# Substitutions in a minibinder against a DUF559 domain-containing protein

The target was a bacterial DUF559 domain-containing protein.

Target sequence: MSALATRFLSLWKVAGGPELVAEHAFHPTRKWRFDFACKAARCAIELDGGAFLQFGGRHGRGMGMVKDCEKYRAAADLGWRIWRFTTKCITTEAVAMTAQSFRMAIKERKK

Starting binder sequence: MESERKKERELREKAVPVKLAEEMLKTLSRRLKQAKDPEERKQAKELLKEAAKGSAKFFPTEEEAKAFYKKYMQ

Co-folded model of the target and the binder:
């Protein structure tokens, strides 16, 4: 498990976030996975330590972003909400607010 | 000797989550103090309550957990 994932999960646990499943496969035919998912909330976490700093269709360097767009579009079509975090975004406040969003989503879906 | 190293590693592993819990509780407590409208205040209180509950998981007893987070729950 990466240092990024370890930091995120520690903060998630402190924030009282609901249980997460790692490497969750969400698509019926494609091999896409979320870094973490809460099925009860139908919410997912994507940790982007990514190195694609400037991409705009450049050969080879933009393919990761293109594939991510396809993945996230498919996830949206399947009813998933996705929170993406870069290294800089994994802060106590951001994680706490995201955990609350997951809890509220669980509440809303039980209705 | 190996037993002592193992214990020290386990203590360090617990210290990291407790430090993160302290940081989160401080941040959320400040957010509550700075909240100016009822919705912001309610949100901050809920976040702080949930973080106190989450941080309690790093302590062996509820008593120790309360001693840890009580000062942030004003």
């Amino acid at each position: 498990m990466s240092a990024l994932a370890t930091r995120f999960l520690s903060l998630w646990k402190v924030a009282g976030g609901p249980e997460l499943v790692a490497e969750h496969a969400f698509h019926p035919t494609r091999k896409w996975r979320f870094d973490f998912a809460c099925k009860a909330a139908r919410c997912a976490i994507e940790l982007d330590g990514g190195a694609f700093l400037q991409f705009g269709g450049r050969h080879g360097r933009g393919m990761g972003m293109v594939k991510d767009c396809e993945k996230y579009r498919a996830a949206a079509d399947l009813g998933w909400r996705i929170w993406r975090f870069t290294t800089k975004c994994i802060t106590t406040e951001a994680v706490a607010m995201t955990a609350q969003s997951f809890r509220m989503a669980i509440k809303e879906r039980k209705k | 000797m190996e037993s002592e190293r193992k214990k020290e590693r386990e203590l360090r592993e617990k210290a990291v989550p407790v430090k993160l819990a302290e940081e989160m509780l401080k941040t959320l407590s400040r957010r509550l103090k700075q909240a100016k409208d009822p919705e912001e205040r309610k949100q901050a209180k809920e976040l702080l309550k949930e973080a106190a509950k989450g941080s309690a998981k790093f302590f062996p007893t509820e008593e120790e957990a309360k001693a840890f987070y009580k000062k942030y729950m004003q």

All structures and changes in binding described here came from computation, and none was measured.

## Round 1: R31K/E50D

The binder's R31 (helix 1) and E50 (helix 2) formed salt bridges with target E93 and R103, respectively. R31K/E50D underperformed the starting design in silico and was dropped. Both bridges survived, but K31 no longer packed against E93. Shorter reach at either position may have been responsible.

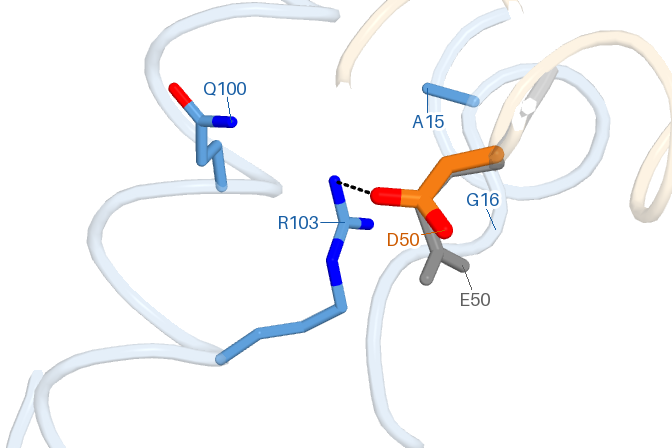
E50D near target Q100 and R103, with the old side chain gray, the new one orange and target residues blue. These views use one predicted model apiece and draw its polar contacts as dashes; the text follows the consensus of the predictions, so the two can differ.

## Round 2: T27F

T27F replaced a helix 1 threonine that hydrogen-bonded to target T92. Predicted binding was far weaker, so the starting design stood. F27 lay against target E93, while binder M24, L28 and L47 lost contact with target L11, A96 and M97, respectively. The bulky ring probably wedged the surfaces apart.

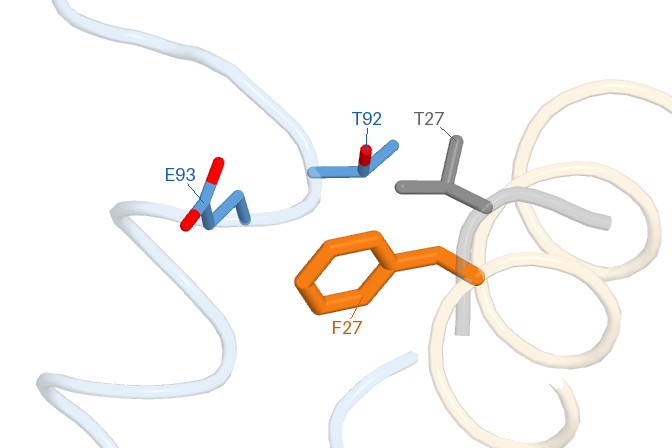
T27F beside target T92 and E93.

## Round 3: P17Y/G54A

Binder P17 (helix 1) only grazed target V14, and G54 (helix 2) brushed target K13, V14 and G16. P17Y/G54A scored above the starting design and became the best design so far. Y17 packed against target S10, K13 and V14, binder L20 reached V14, and binder S55 hydrogen-bonded to its backbone. The ring plausibly covered more target surface and alanine may have steadied helix 2, but neither was tested alone.

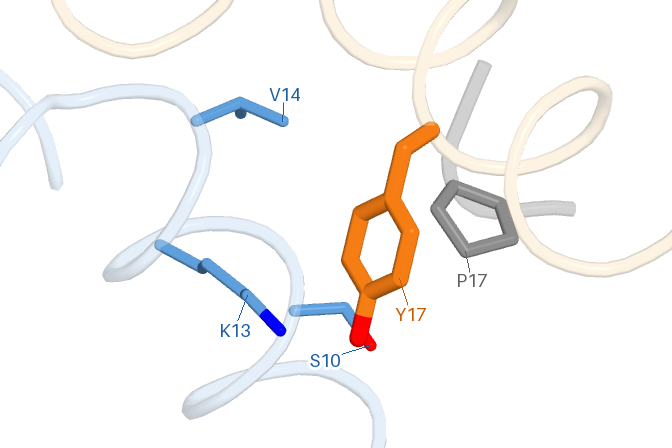
P17Y with target S10, K13 and V14.

## Round 4: E23D/R31K

In helix 1, E23 skimmed target T92, while R31 packed against target E93 and M97 and formed a salt bridge with E93. E23D/R31K left predicted binding about the same and was not kept. D23 remained peripheral, and K31 retained only the bridge, suggesting that arginine's extra packing was dispensable here.

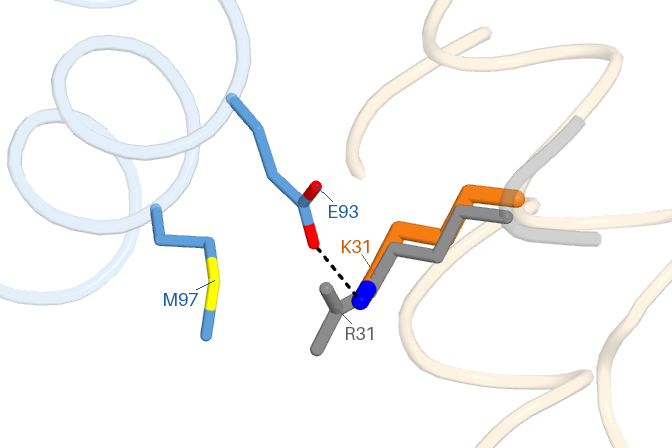
R31K with target E93 and M97.

## Round 5: T27N/F58Y

T27N/F58Y altered the threonine bonded to target T92 and the helix 2 phenylalanine resting on target K13 and V14. The pair scored far below the best design so far. The binder adopted another pose, with N27 hydrogen-bonded to the backbone of target V14 and Y58 to target E93. The new polar groups may have favored different partners, though their separate effects were unresolved.

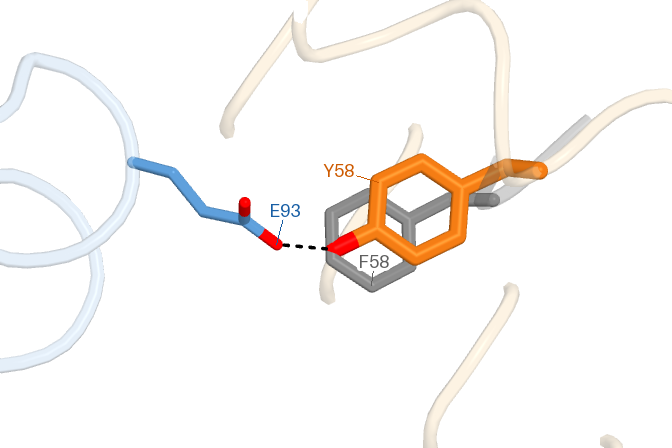
F58Y near target E93, with the earlier binder superimposed on the new pose.

## Round 6: L28F/F58E

Binder L28 (helix 1) sat against target A96, and F58 against target K13 and V14. L28F/F58E was predicted to diminish binding sharply. F28 contacted target E93 and A96, while E58 formed a salt bridge with K13 but left V14. Binder M24 also lost target L11. Crowding at position 28, lost hydrophobic cover at 58, or both could have outweighed the new bridge.

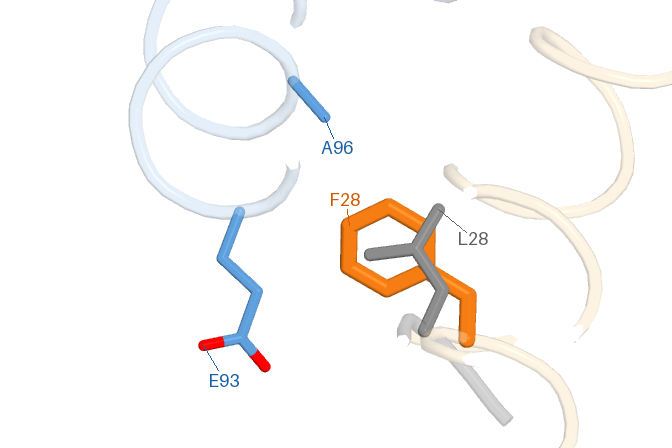
L28F beside target E93 and A96.

## Round 7: K33R

K33R changed a helix 1 lysine that had no consistent contact with the target. The variant scored about level with the best design so far and was set aside. Arginine found no lasting partner either, as might be expected of a like-charged exchange outside the interface.

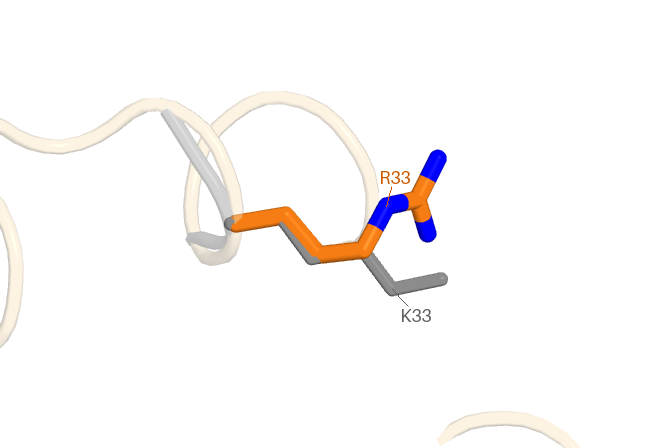
K33R, with no target residue near enough to show.

## Round 8: E22K

E22K reversed the charge of another helix 1 residue lacking a stable target contact. Expected affinity hardly moved, and glutamate was retained. K22 also stayed clear of the target, so charge at this position appeared to matter little.

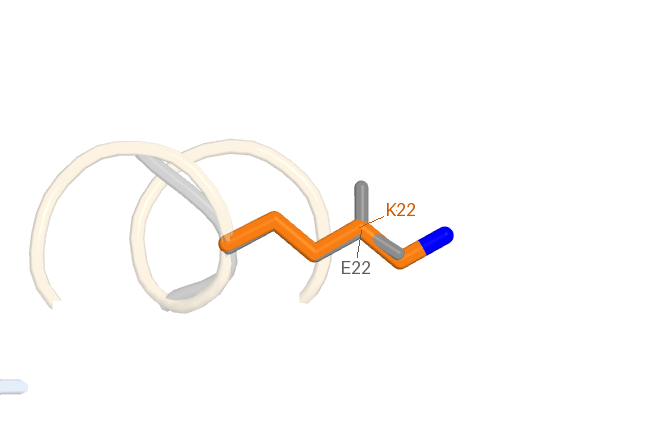
E22K, with no target residue within drawing range.

## Round 9: L20R/A51H

Binder L20 (helix 1) packed against target S10 and V14, and A51 (helix 2) lightly touched target V14 and A15. In silico, L20R/A51H underperformed by a wide margin. The complex could not be modelled reliably, so no new contacts could explain the result. Larger, more polar side chains may simply have been ill suited to this nonpolar patch.

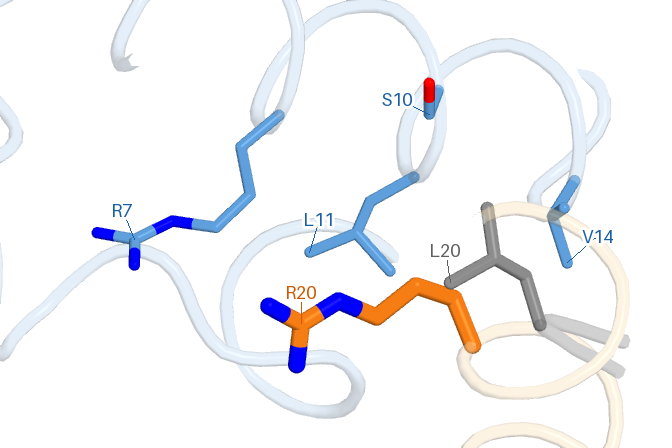
L20R with target R7, S10, L11 and V14.

## Round 10: L47W/K57H

On helix 2, L47 lay against target M97 and Q100, while K57 just reached target K13. L47W/K57H was expected to reduce affinity greatly. W47 kept leucine's partners, and H57 made no persistent contact. Binder M24 lost target A96, R31 lost target M97, and T27 lost its hydrogen bond, consistent with tryptophan propping helix 1 away, although K57H may have contributed.

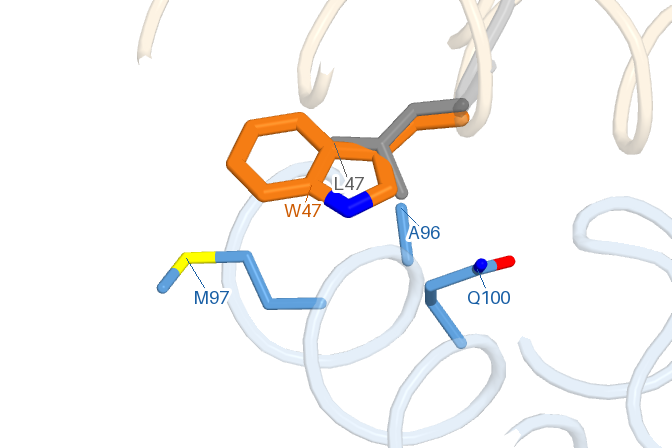
L47W beside target A96, M97 and Q100.

## Round 11: L47F/F58Q

L47F/F58Q replaced the leucine on target M97 and Q100 and the phenylalanine on target K13 and V14. Predicted binding was much weaker. F47 added target A96, but Q58 held only K13. Binder Y17 also lost V14, and M24 lost target L11. Extra bulk at one site and a polar amide at the other may have loosened the hydrophobic packing.

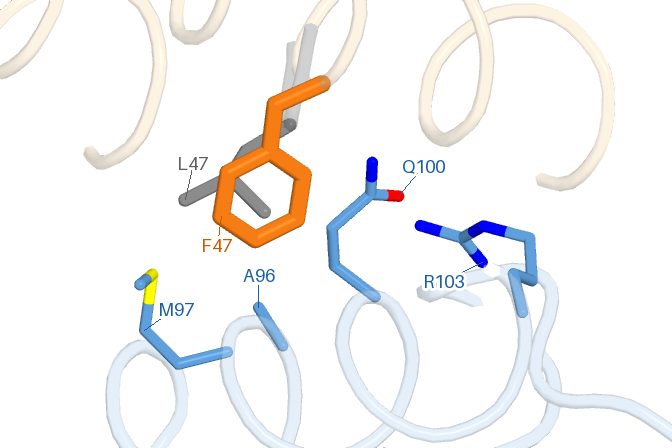
L47F among target A96, M97, Q100 and R103.

## Round 12: E23M/A51L

Binder E23 made only glancing contact with target T92, as A51 did with target V14 and A15. E23M/A51L scored far below the best design so far. The pose changed, placing M23 on target A15 and L51 on T92. As with histidine in round 9, position 51 may have lacked room for a larger residue, though neither round isolated it.

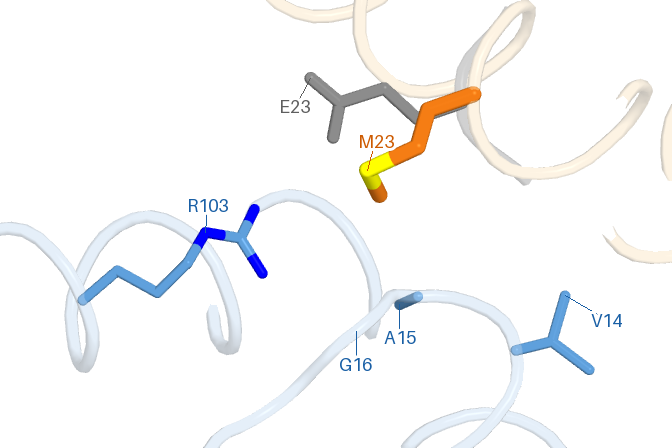
E23M near target V14, A15, G16 and R103, with the earlier binder overlaid on the new pose.

## Round 13: Y17R/A21V

In helix 1, Y17 covered target S10, K13 and V14, and A21 grazed V14. A large reduction in affinity was predicted for Y17R/A21V. In a different pose, R17 packed against target E93 and M97 and formed a salt bridge with E93, which V21 also touched. Removing the ring or crowding its neighbor probably disfavored the earlier arrangement.

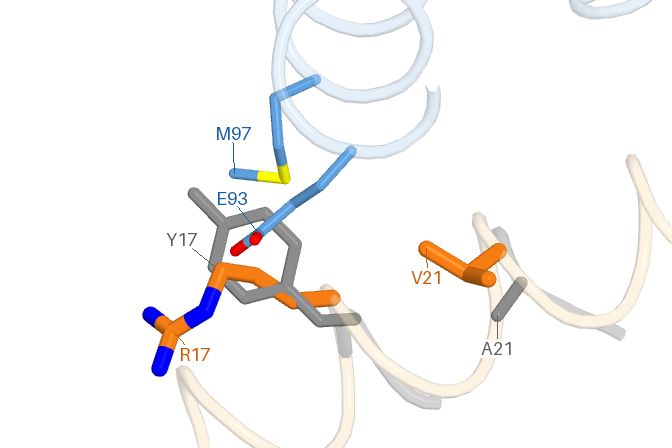
Y17R/A21V near target E93 and M97, with the earlier binder superimposed on the new pose.

## Round 14: T27V

T27V removed the hydroxyl group from the binder residue hydrogen-bonded to target T92. The variant performed on a par with the best design so far in silico and was not adopted. V27 packed against target T92 and E93. A side chain of threonine's size and shape could apparently substitute packing for the hydrogen bond.

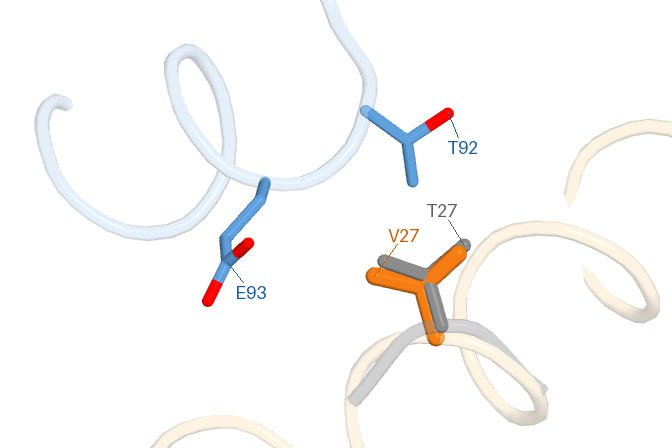
T27V beside target T92 and E93.

## Round 15: Q43F/F58Q

On helix 2, Q43 brushed target M97, and F58 rested on target K13 and V14. Q43F/F58Q was predicted to diminish binding. F43 packed against target M97 and Q100, but Q58 scarcely reached its neighbors. Binder Y17 and S55 lost their contacts with V14, and M24 lost target L11. The resemblance to round 11 implicated F58Q without isolating it.

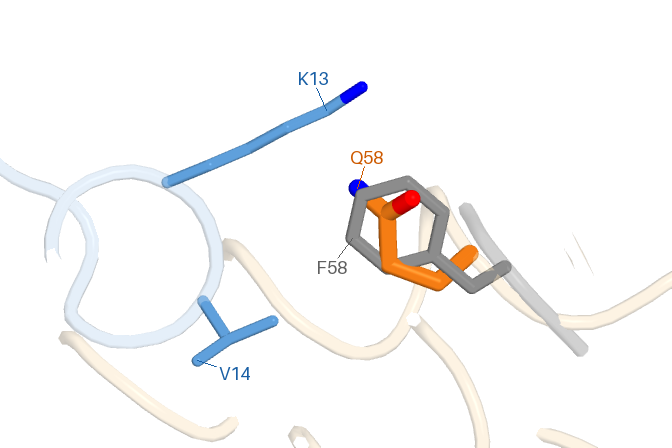
F58Q with target K13 and V14.

## Round 16: L47A

L47A shortened the helix 2 leucine that lay against target M97 and Q100. It outperformed the best design so far in silico and was kept. A47 retained contact with Q100, binder Q43 gained a hydrogen bond to that residue, and L20 regained target L11. Binder T27 exchanged its bond to target T92 for packing against target E93. The smaller side chain probably let both helices settle more closely onto the target.

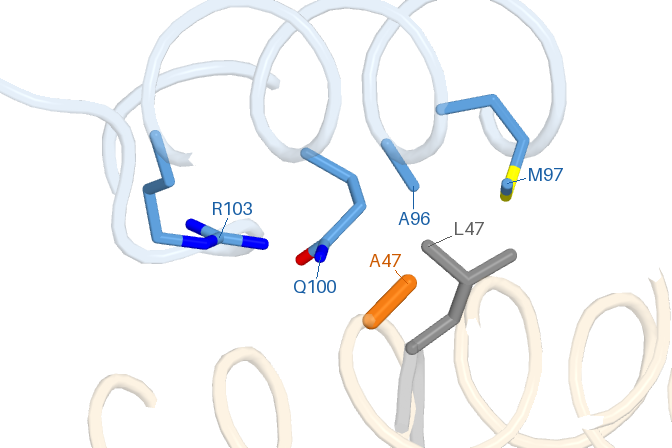
L47A among target A96, M97, Q100 and R103.

## The final design and what the predictions favor

The best design overall carried P17Y/L47A/G54A. Its interface was modelled with confidence, and its predicted binding was far stronger than that of the starting design.

Final binder sequence: MESERKKERELREKAVYVKLAEEMLKTLSRRLKQAKDPEERKQAKEALKEAAKASAKFFPTEEEAKAFYKKYMQ

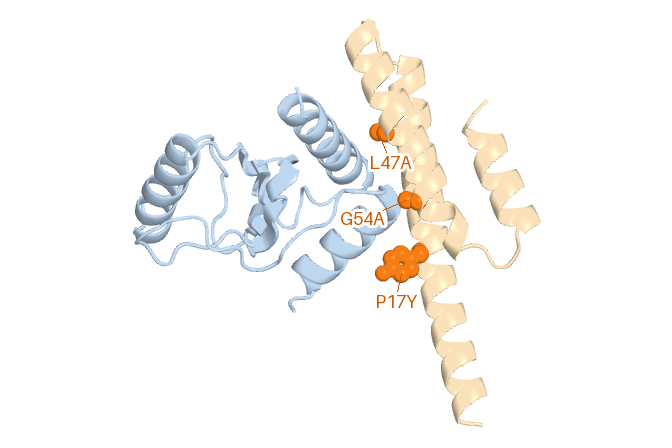
The final complex, with the target pale blue, the binder pale orange and side chains that differ from the start as orange spheres.

The predictions favor hydrophobic and aromatic cover around target L11, V14, A15 and A96. Binder Y17, L20, M24 and L28 supplied it from helix 1. On helix 2, A51 met target A15, F58 lay against target K13, and S55 hydrogen-bonded to the backbone of target V14. Polar partners completed the interface: a positive residue at binder position 31 for target E93, hydrogen-bonding Q43 and E46 for target Q100, and E50 alongside target R103.

They also favor compact side chains where the surfaces approach: alanine at binder position 47, threonine or valine at 27, and probably alanine at 51. The clearest thing to avoid is a bulky ring at 27. Paired substitutions argue, less directly, against enlarging positions 28, 47 or 51, shortening E50, or replacing Y17, L20 or F58 with more polar residues, even when a new salt bridge results.